Designing a minibinder for a head decoration protein

The target is a head decoration protein from Gammaproteobacteria.

Target sequence: MTQFKRYGSHVLAEVDGLSRDDATLTGGVFVDGEVVGQLDNGHHTKLNLAADAADAQEAVAVVLGDVDASALDRPGVVHARLTSVREKALVWPNGITPEQKAAALRQLADRNIIARY

Starting binder: SEEAREMEEFLRELEEEYPEDEQIRKVARWLERKVREFYEEGIEFDPDEIFEILLAMQNLYKRIERRYRRTLRRFMRIFEPFLPPEELEEIYQ

Predicted structure:
């Protein structure tokens, strides 16, 4: 039985079996299309915009689906590579500046996660 | 074939040389499977699958050290004739 997909409107193209990673999400509530960072232990978390960020400061992936990991770490799915996404459908941290967004888009592009208008 | 064996050995070498880089390891493992499917299992790939293989190789090429890039580039050239120039430009831009 095929499940109806309710998420992923940001995804334009991906490579089956390669673009998606199973992930552990931590430290907040995540929504479909949200750009996230990664901790040293490999868990995905909120993109850290602080000027002196020591961790999770680089945009590394885009979340597929909604996940509430505010109380406990939760399993989720991210697009970690080789994905074309609709830029307007991406979800950003509150307060992100245009310069920070441009930097994050370049970081995603380094992983071949390409945002298109 | 001899070329397929060389390609698989090279991809395994990349995994061993970058043990802490999950991006390299996951892409290299996926490519190993594709090489095996094509050369050892006789599975024919359509142009979209060849595009994905080259895109994955370009992803590795951007992340690995210079000393490995020449070898990877040689393998990428094996697949390039199967795609039109406009798709190759898209991959290599």
């Amino acid at each position: 039985m095929t499940q109806f997909k309710r998420y992923g409107s940001h995804v334009l193209a991906e490579v089956d079996g390669l673009s998606r990673d199973d992930a552990t999400l931590t430290g907040g509530v995540f929504v479909d299309g949200e750009v996230v960072g990664q901790l040293d232990n490999g868990h995905h978390t909120k993109l850290n915009l602080a000027a002196d960020a020591a961790d999770a400061q680089e945009a590394v992936a885009v979340v597929l689906g909604d996940v509430d990991a505010s109380a406990l770490d939760r399993p989720g799915v991210v697009h970690a590579r080789l994905t074309s996404v609709r830029e307007k459908a991406l979800v950003w941290p509150n307060g992100i500046t245009p310069e920070q967004k441009a930097a994050a888009l370049r970081q995603l592009a380094d992983r071949n996660i390409i945002a298109r208008y | 074939s001899e070329e397929a064996r060389e390609m698989e050995e090279f991809l395994r070498e990349l995994e061993e040389e970058y043990p802490e880089d999950e991006q390299i390891r996951k892409v290299a493992r996926w490519l190993e499977r594709k090489v095996r499917e094509f050369y050892e299992e006789g599975i024919e790939f359509d142009p979209d699958e060849i595009f994905e293989i080259l895109l994955a190789m370009q992803n590795l090429y951007k992340r690995i050290e210079r000393r490995y890039r020449r070898t990877l580039r040689r393998f990428m050239r094996i697949f390039e004739p199967f795609l039109p120039p406009e798709e190759l430009e898209e991959i290599y831009q």

Every structure and change in binding described here is predicted by computation rather than measured.

The first variant, K26N+W30S+N59Y, makes predicted binding much weaker than in the starting design. Originally, binder Lys26 forms a salt bridge with target Asp21, Trp30 rests on target Val15 and Leu18, and Asn59 hydrogen-bonds to target Asn112. The variant cannot be placed reliably, and the blame cannot be divided among its mutations.

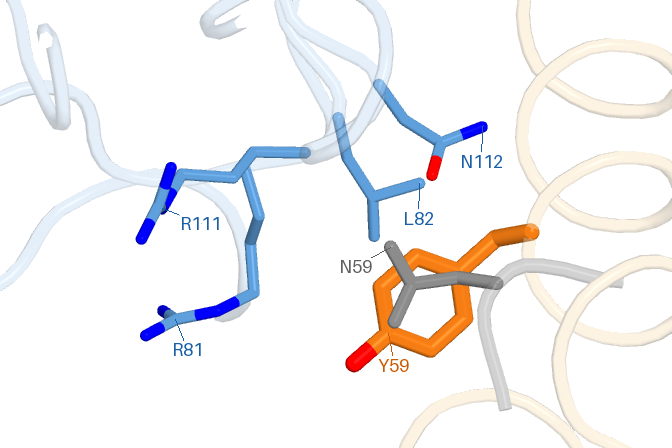
N59Y near target Arg81, Leu82, Arg111 and Asn112, with the old side chain gray, the new one orange and target residues blue. In every panel, a dashed line is a polar contact in that particular model; the text follows the consensus of the predictions, so the two can differ.

With W30F, the modelled interaction gets weaker. Phenylalanine still meets target Val15 and Leu18, but its smaller ring probably covers this hydrophobic pair less fully than tryptophan does.

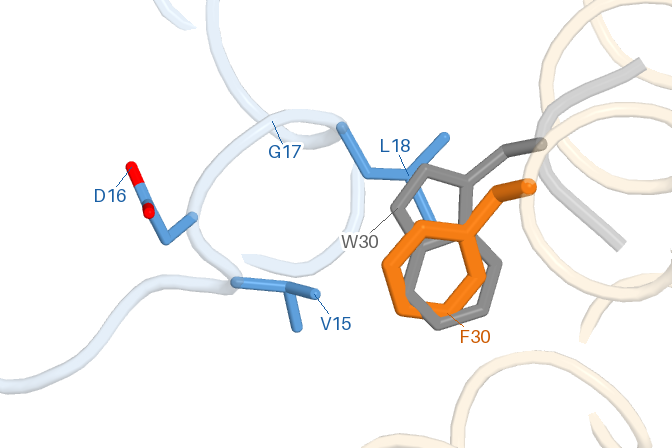
W30F beside target Val15 through Leu18.

E52I+L55F+A56I, all on the binder's third helix, greatly weakens predicted binding. Glu52 had touched target Val15, Leu55 had touched target Leu82, and Ala56 had grazed target Leu18 and Leu82. Added bulk may crowd this face, though there is no dependable bound structure to confirm it.

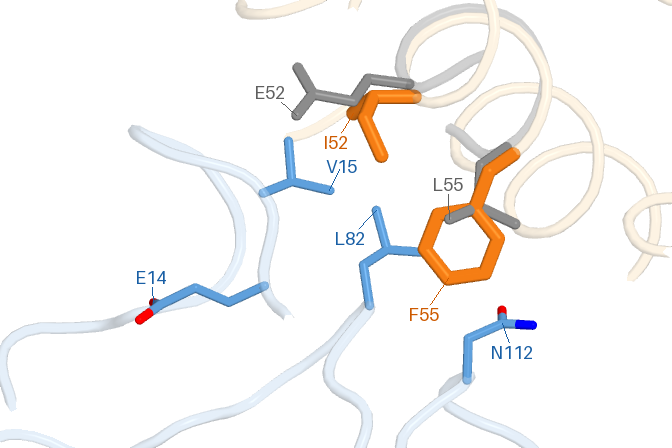
L55F and E52I overlaid on the earlier pose, with target Glu14, Val15, Leu82 and Asn112.

For K26W, on the second helix, predicted binding is much weaker. Lysine had lain against target Asp21 and Arg81, pairing its charge with the aspartate. A bulky, neutral ring cannot make that salt bridge, which may help explain why no convincing complex emerges.

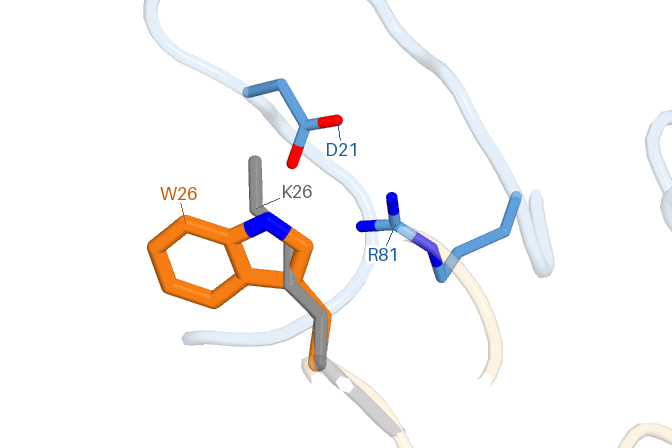
K26W overlaid on the earlier pose, with target Asp21 and Arg81.

W30M+N59Q leaves the modelled interaction far weaker, with the binder's placement uncertain. It removes the broad ring over target Val15 and Leu18 and lengthens the amide side chain that bonded to target Asn112. Either change could be responsible.

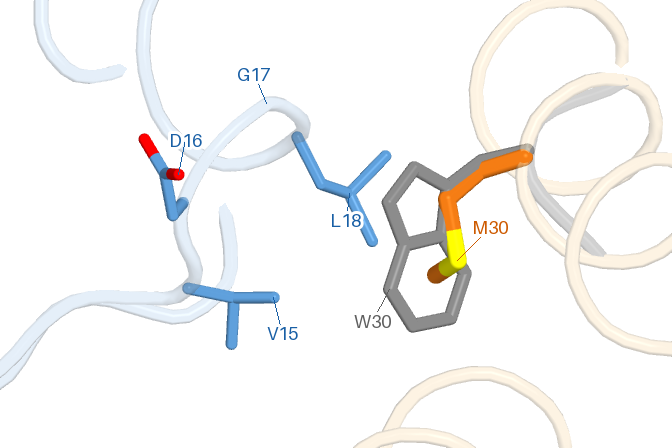
W30M overlaid on the earlier pose, with target Val15 through Leu18.

E52L strengthens predicted binding and becomes the current lead. Glutamate touched only target Val15, whereas leucine spans Ala13, Glu14 and Val15, plausibly because it can be buried without the cost of hiding a charge. The binder also shifts: its Phe51 reaches target Ile114 and Arg116, and its Lys26 leaves target Asp21 for Leu18. That salt bridge is evidently dispensable in the new arrangement.

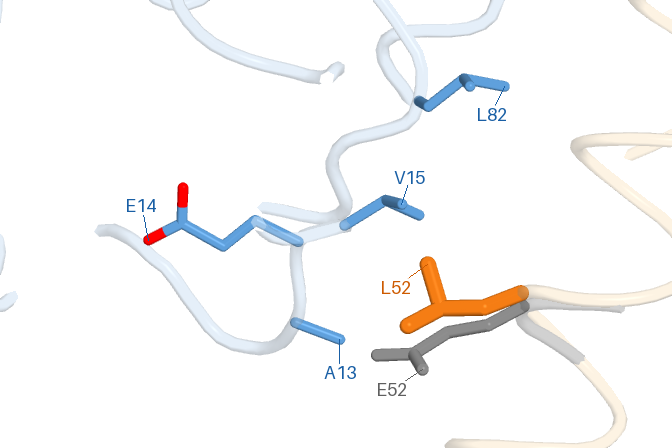
E52L with target Ala13, Glu14, Val15 and Leu82, the old binder overlaid on the new pose.

Adding L55N leaves predicted binding about the same, so it is not kept. Leucine lay against target Leu82, Asn112 and Ile114, while asparagine retains Ile114 and hydrogen-bonds to the backbone of target Ala109. The binder moves, restoring its Lys26 salt bridge but pulling Leu52 off the target, so gains and losses may cancel.

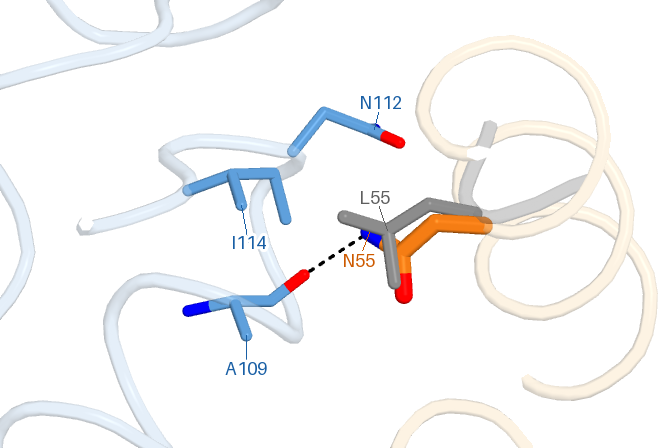
L55N with target Ala109, Asn112 and Ile114, the old binder overlaid on the new pose.

N59W makes the modelled interaction weaker. Tryptophan keeps the contact with target Leu82 but gives up the hydrogen bond to Asn112. Binder Gln23 also loses target Arg81, and binder Trp30 loses target Leu18, suggesting that the large ring disturbs its surroundings.

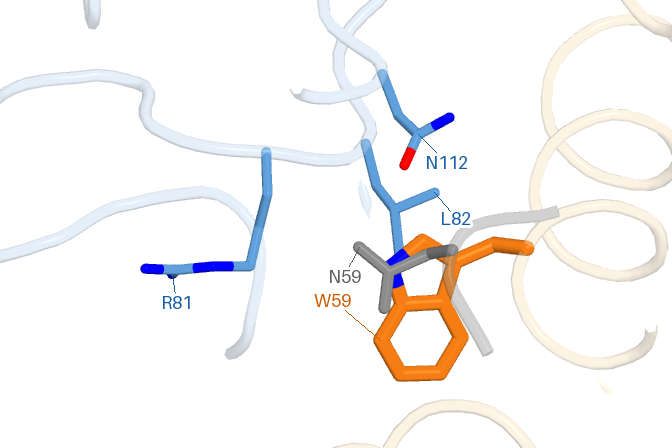
N59W among target Arg81, Leu82 and Asn112.

With K26M, predicted binding is essentially unchanged, and lysine stays. Both side chains lean on target Leu18, so in this pose the long hydrocarbon portion seems to matter more than the charge.

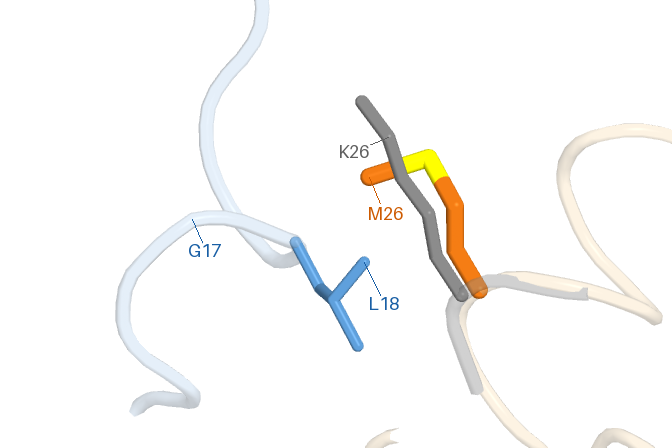
K26M next to target Gly17 and Leu18.

Q23W, on the second helix, sharply weakens predicted binding. Glutamine touched and hydrogen-bonded to target Arg81, while tryptophan settles on Leu18 and Leu82. The binder shifts, separating its Lys26 and Trp30 from target Leu18 and its Leu55 from target Ile114. New polar contacts elsewhere apparently fail to compensate.

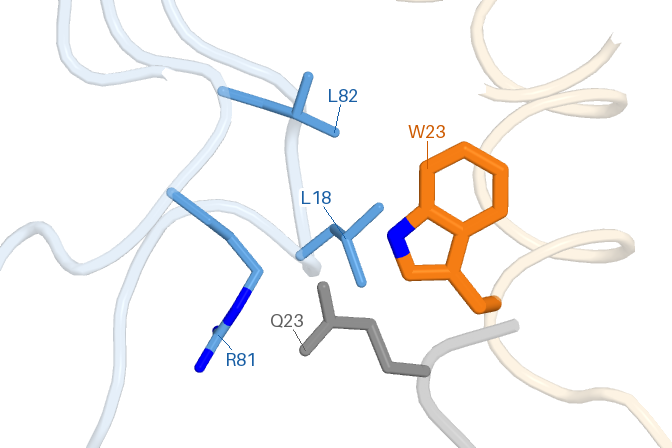
Q23W with target Leu18, Arg81 and Leu82.

Under K26I+W30F+N59Y, the modelled interaction gets much weaker and no trustworthy pose is found. The mutations alter side chains resting on target Val15 and Leu18 and replace the amide bonded to target Asn112. W30F was already unfavorable alone, but its share here is unknown.

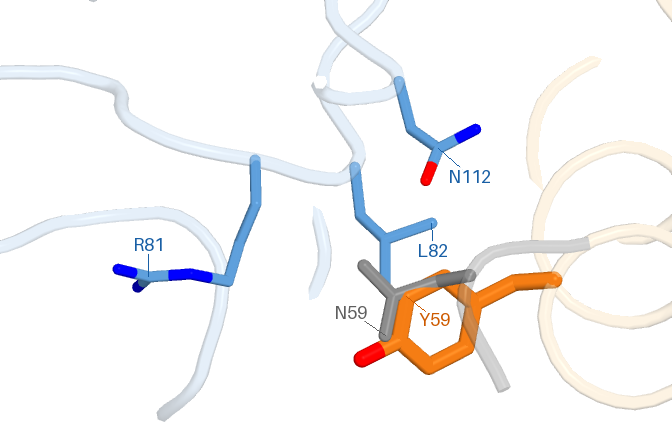
N59Y beside target Arg81, Leu82 and Asn112.

N59F gives stronger predicted binding and joins E52L in the current lead. The hydrogen bond to target Asn112 goes, as does the one from binder Gln23 to target Arg81, but the ring nestles against Arg81, Leu82 and Asn112 together. Phenylalanine seems to fit a space where tryptophan reached only Leu82.

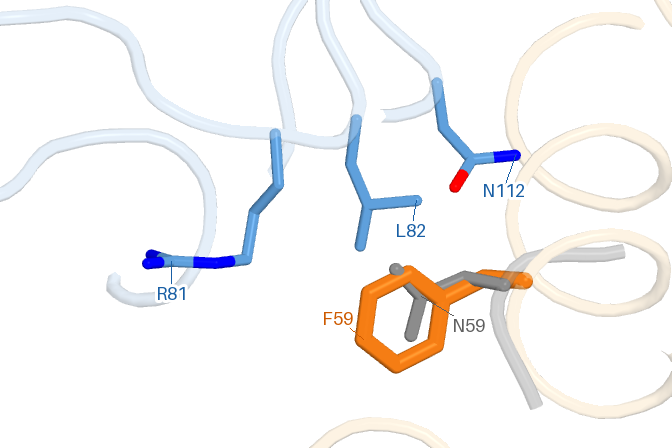
N59F among target Arg81, Leu82 and Asn112.

With V27A+L55N+E89R, the modelled interaction gets stronger, and all three are carried forward. Binder Asn55 gives up target Ile114, keeps Leu82, and hydrogen-bonds to both the backbone and side chain of Asn112. Binder Ala27, like the valine before it, only brushes the target, and position 89 makes no lasting contact either way. L55N alone was neutral earlier, so its new bonding may depend on Phe59 or the smaller Ala27.

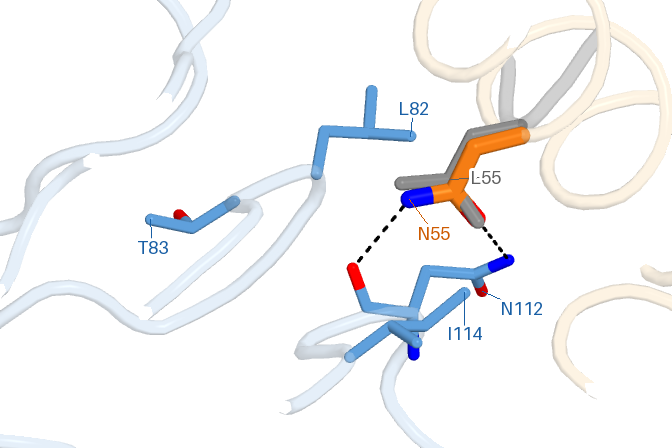
L55N with target Leu82, Thr83, Asn112 and Ile114.

F59V makes predicted binding far weaker, leaving no reliable bound arrangement. Short, branched valine probably cannot span target Arg81, Leu82 and Asn112 as the ring does. Being hydrophobic appears insufficient here without the matching size and shape.

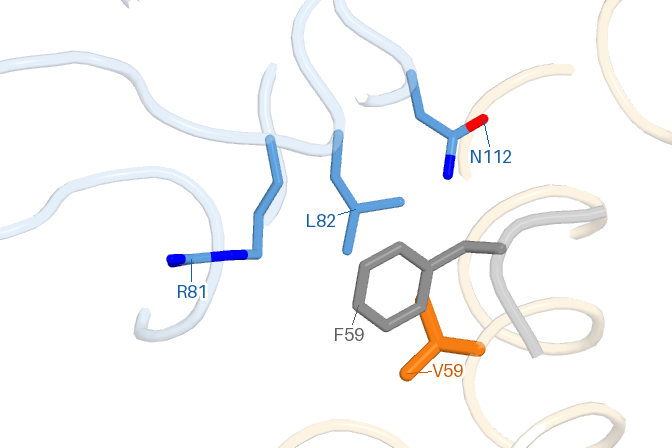
F59V near target Arg81, Leu82 and Asn112.

Q23V+W30I produces a much weaker modelled interaction. Binder Gln23 had been touching target Leu18 and Arg81, and Trp30 target Val15. The smaller replacements may fall short of those partners, but the pose is too uncertain to tell.

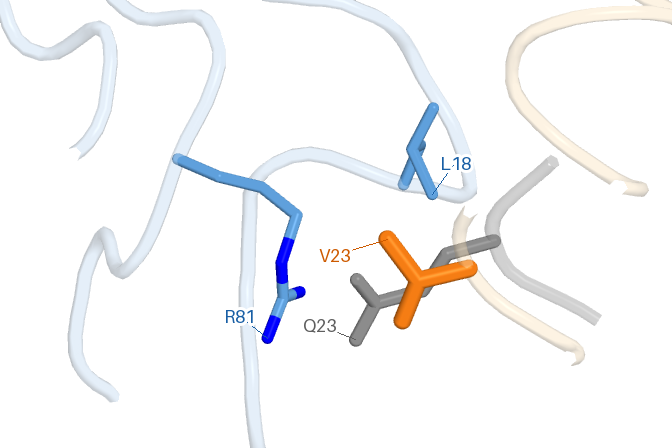
Q23V beside target Leu18 and Arg81.

For E49T+E90Q, predicted binding is stronger, and the pair enters the current lead. On the fifth helix, position 90 trades a salt bridge with target Arg116 for contact with Ile114 and a hydrogen bond to the backbone of Ala115. An amide, able to donate and accept hydrogen bonds, suits exposed strand backbone. Position 49 has no persistent contact before or after, though an indirect contribution remains possible.

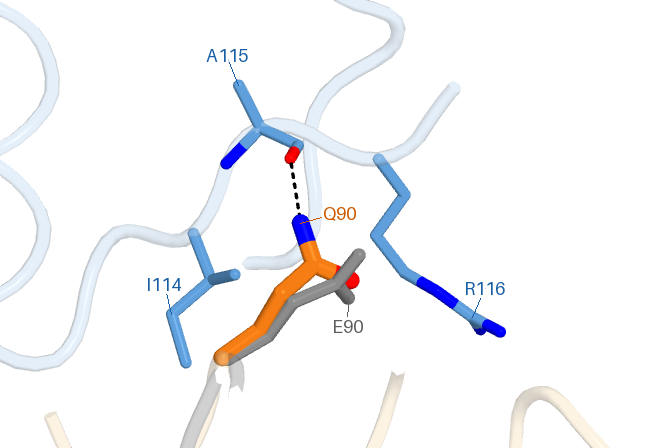
E90Q alongside target Ile114, Ala115 and Arg116.

I91L makes little difference to predicted binding and is not retained. Leucine sits against target Ile114, which isoleucine only skimmed, but the closer contact brings no evident benefit.

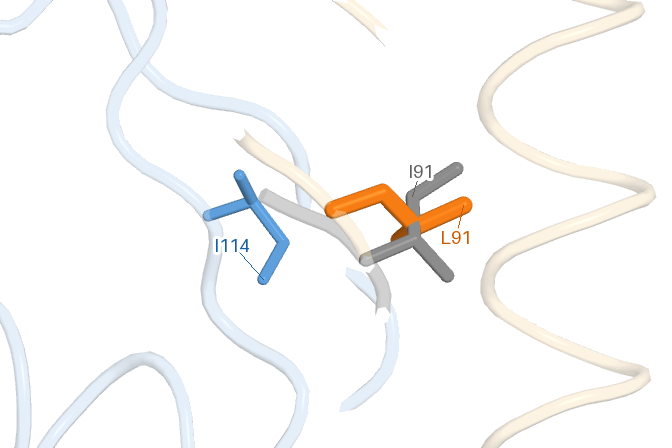
I91L next to target Ile114.

N55L+Q90E restores two starting residues, and the modelled interaction gets weaker. Contact with target Ile114 returns at position 55, and the salt bridge to target Arg116 at position 90. Their hydrogen bonds to target Asn112 and Ala115 disappear, along with one from binder Lys62 to Asn112. This suggests the bonds are valuable together, without separating the two positions.

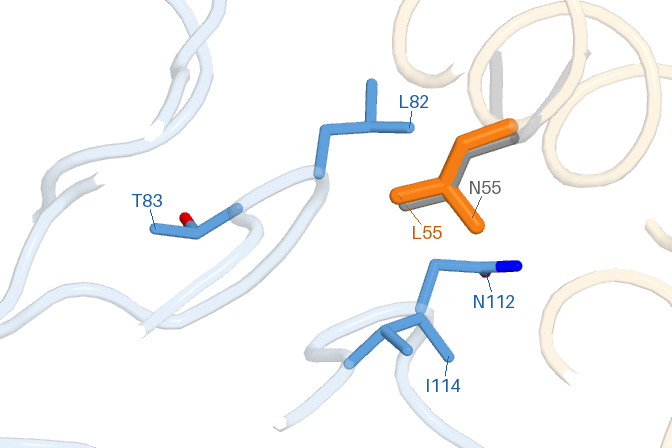
N55L with target Leu82, Thr83, Asn112 and Ile114.

With F51M+L52V, predicted binding is much weaker. Methionine keeps phenylalanine's partners, target Ile114 and Arg116, but valine holds only target Ala13, losing Glu14 and Val15. The shorter reach is a plausible cause, although removing the aromatic ring may also matter.

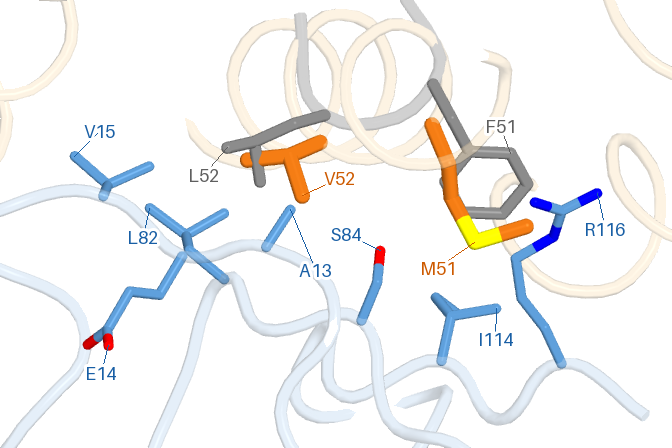
L52V and F51M with target Ala13, Glu14, Val15, Ile114 and Arg116.

The best design overall is V27A+E49T+E52L+L55N+N59F+E89R+E90Q, with a confidently modelled interface and much stronger predicted binding than the start.

Final binder: SEEAREMEEFLRELEEEYPEDEQIRKAARWLERKVREFYEEGIEFDPDTIFLILNAMQFLYKRIERRYRRTLRRFMRIFEPFLPPEELRQIYQ

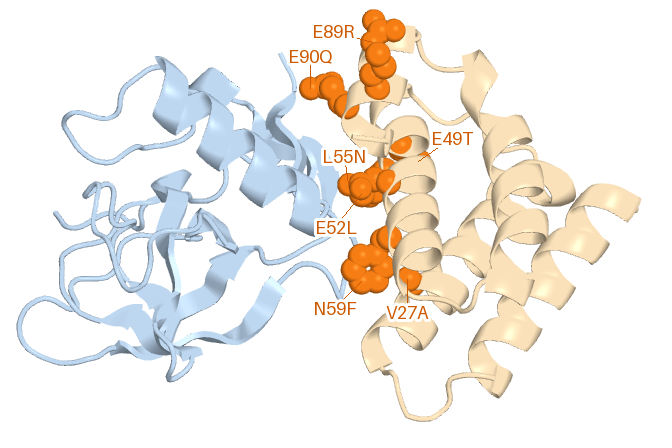
The whole final complex, with the target pale blue, the binder pale orange and side chains that differ from the start as orange spheres.

The predictions favor a binder whose third helix combines well-fitted hydrophobic side chains with precise hydrogen bonds. That means leucine at 52 along target Ala13 to Val15, and phenylalanine at 59 against target Arg81, Leu82 and Asn112, each supported by a single mutation. Binder Phe51 covers target Ile114 and Arg116, and small Ala56 meets target Leu82. Amides at 55 and 90 bond to target Asn112 and the Ala115 backbone, though their benefit appears only in combined mutations. Around them, binder Lys62 bonds to target Asp110 and Asn112, while binder Asp48 and Glu87 pair with target Arg116.

On the second helix, the predictions favor glutamine at 23, a long flexible side chain such as lysine or methionine at 26, and tryptophan at 30 over target Val15. They argue against tryptophan at 23, 26 or 59, valine at 59, smaller residues at 30, and trimming 51 and 52 together.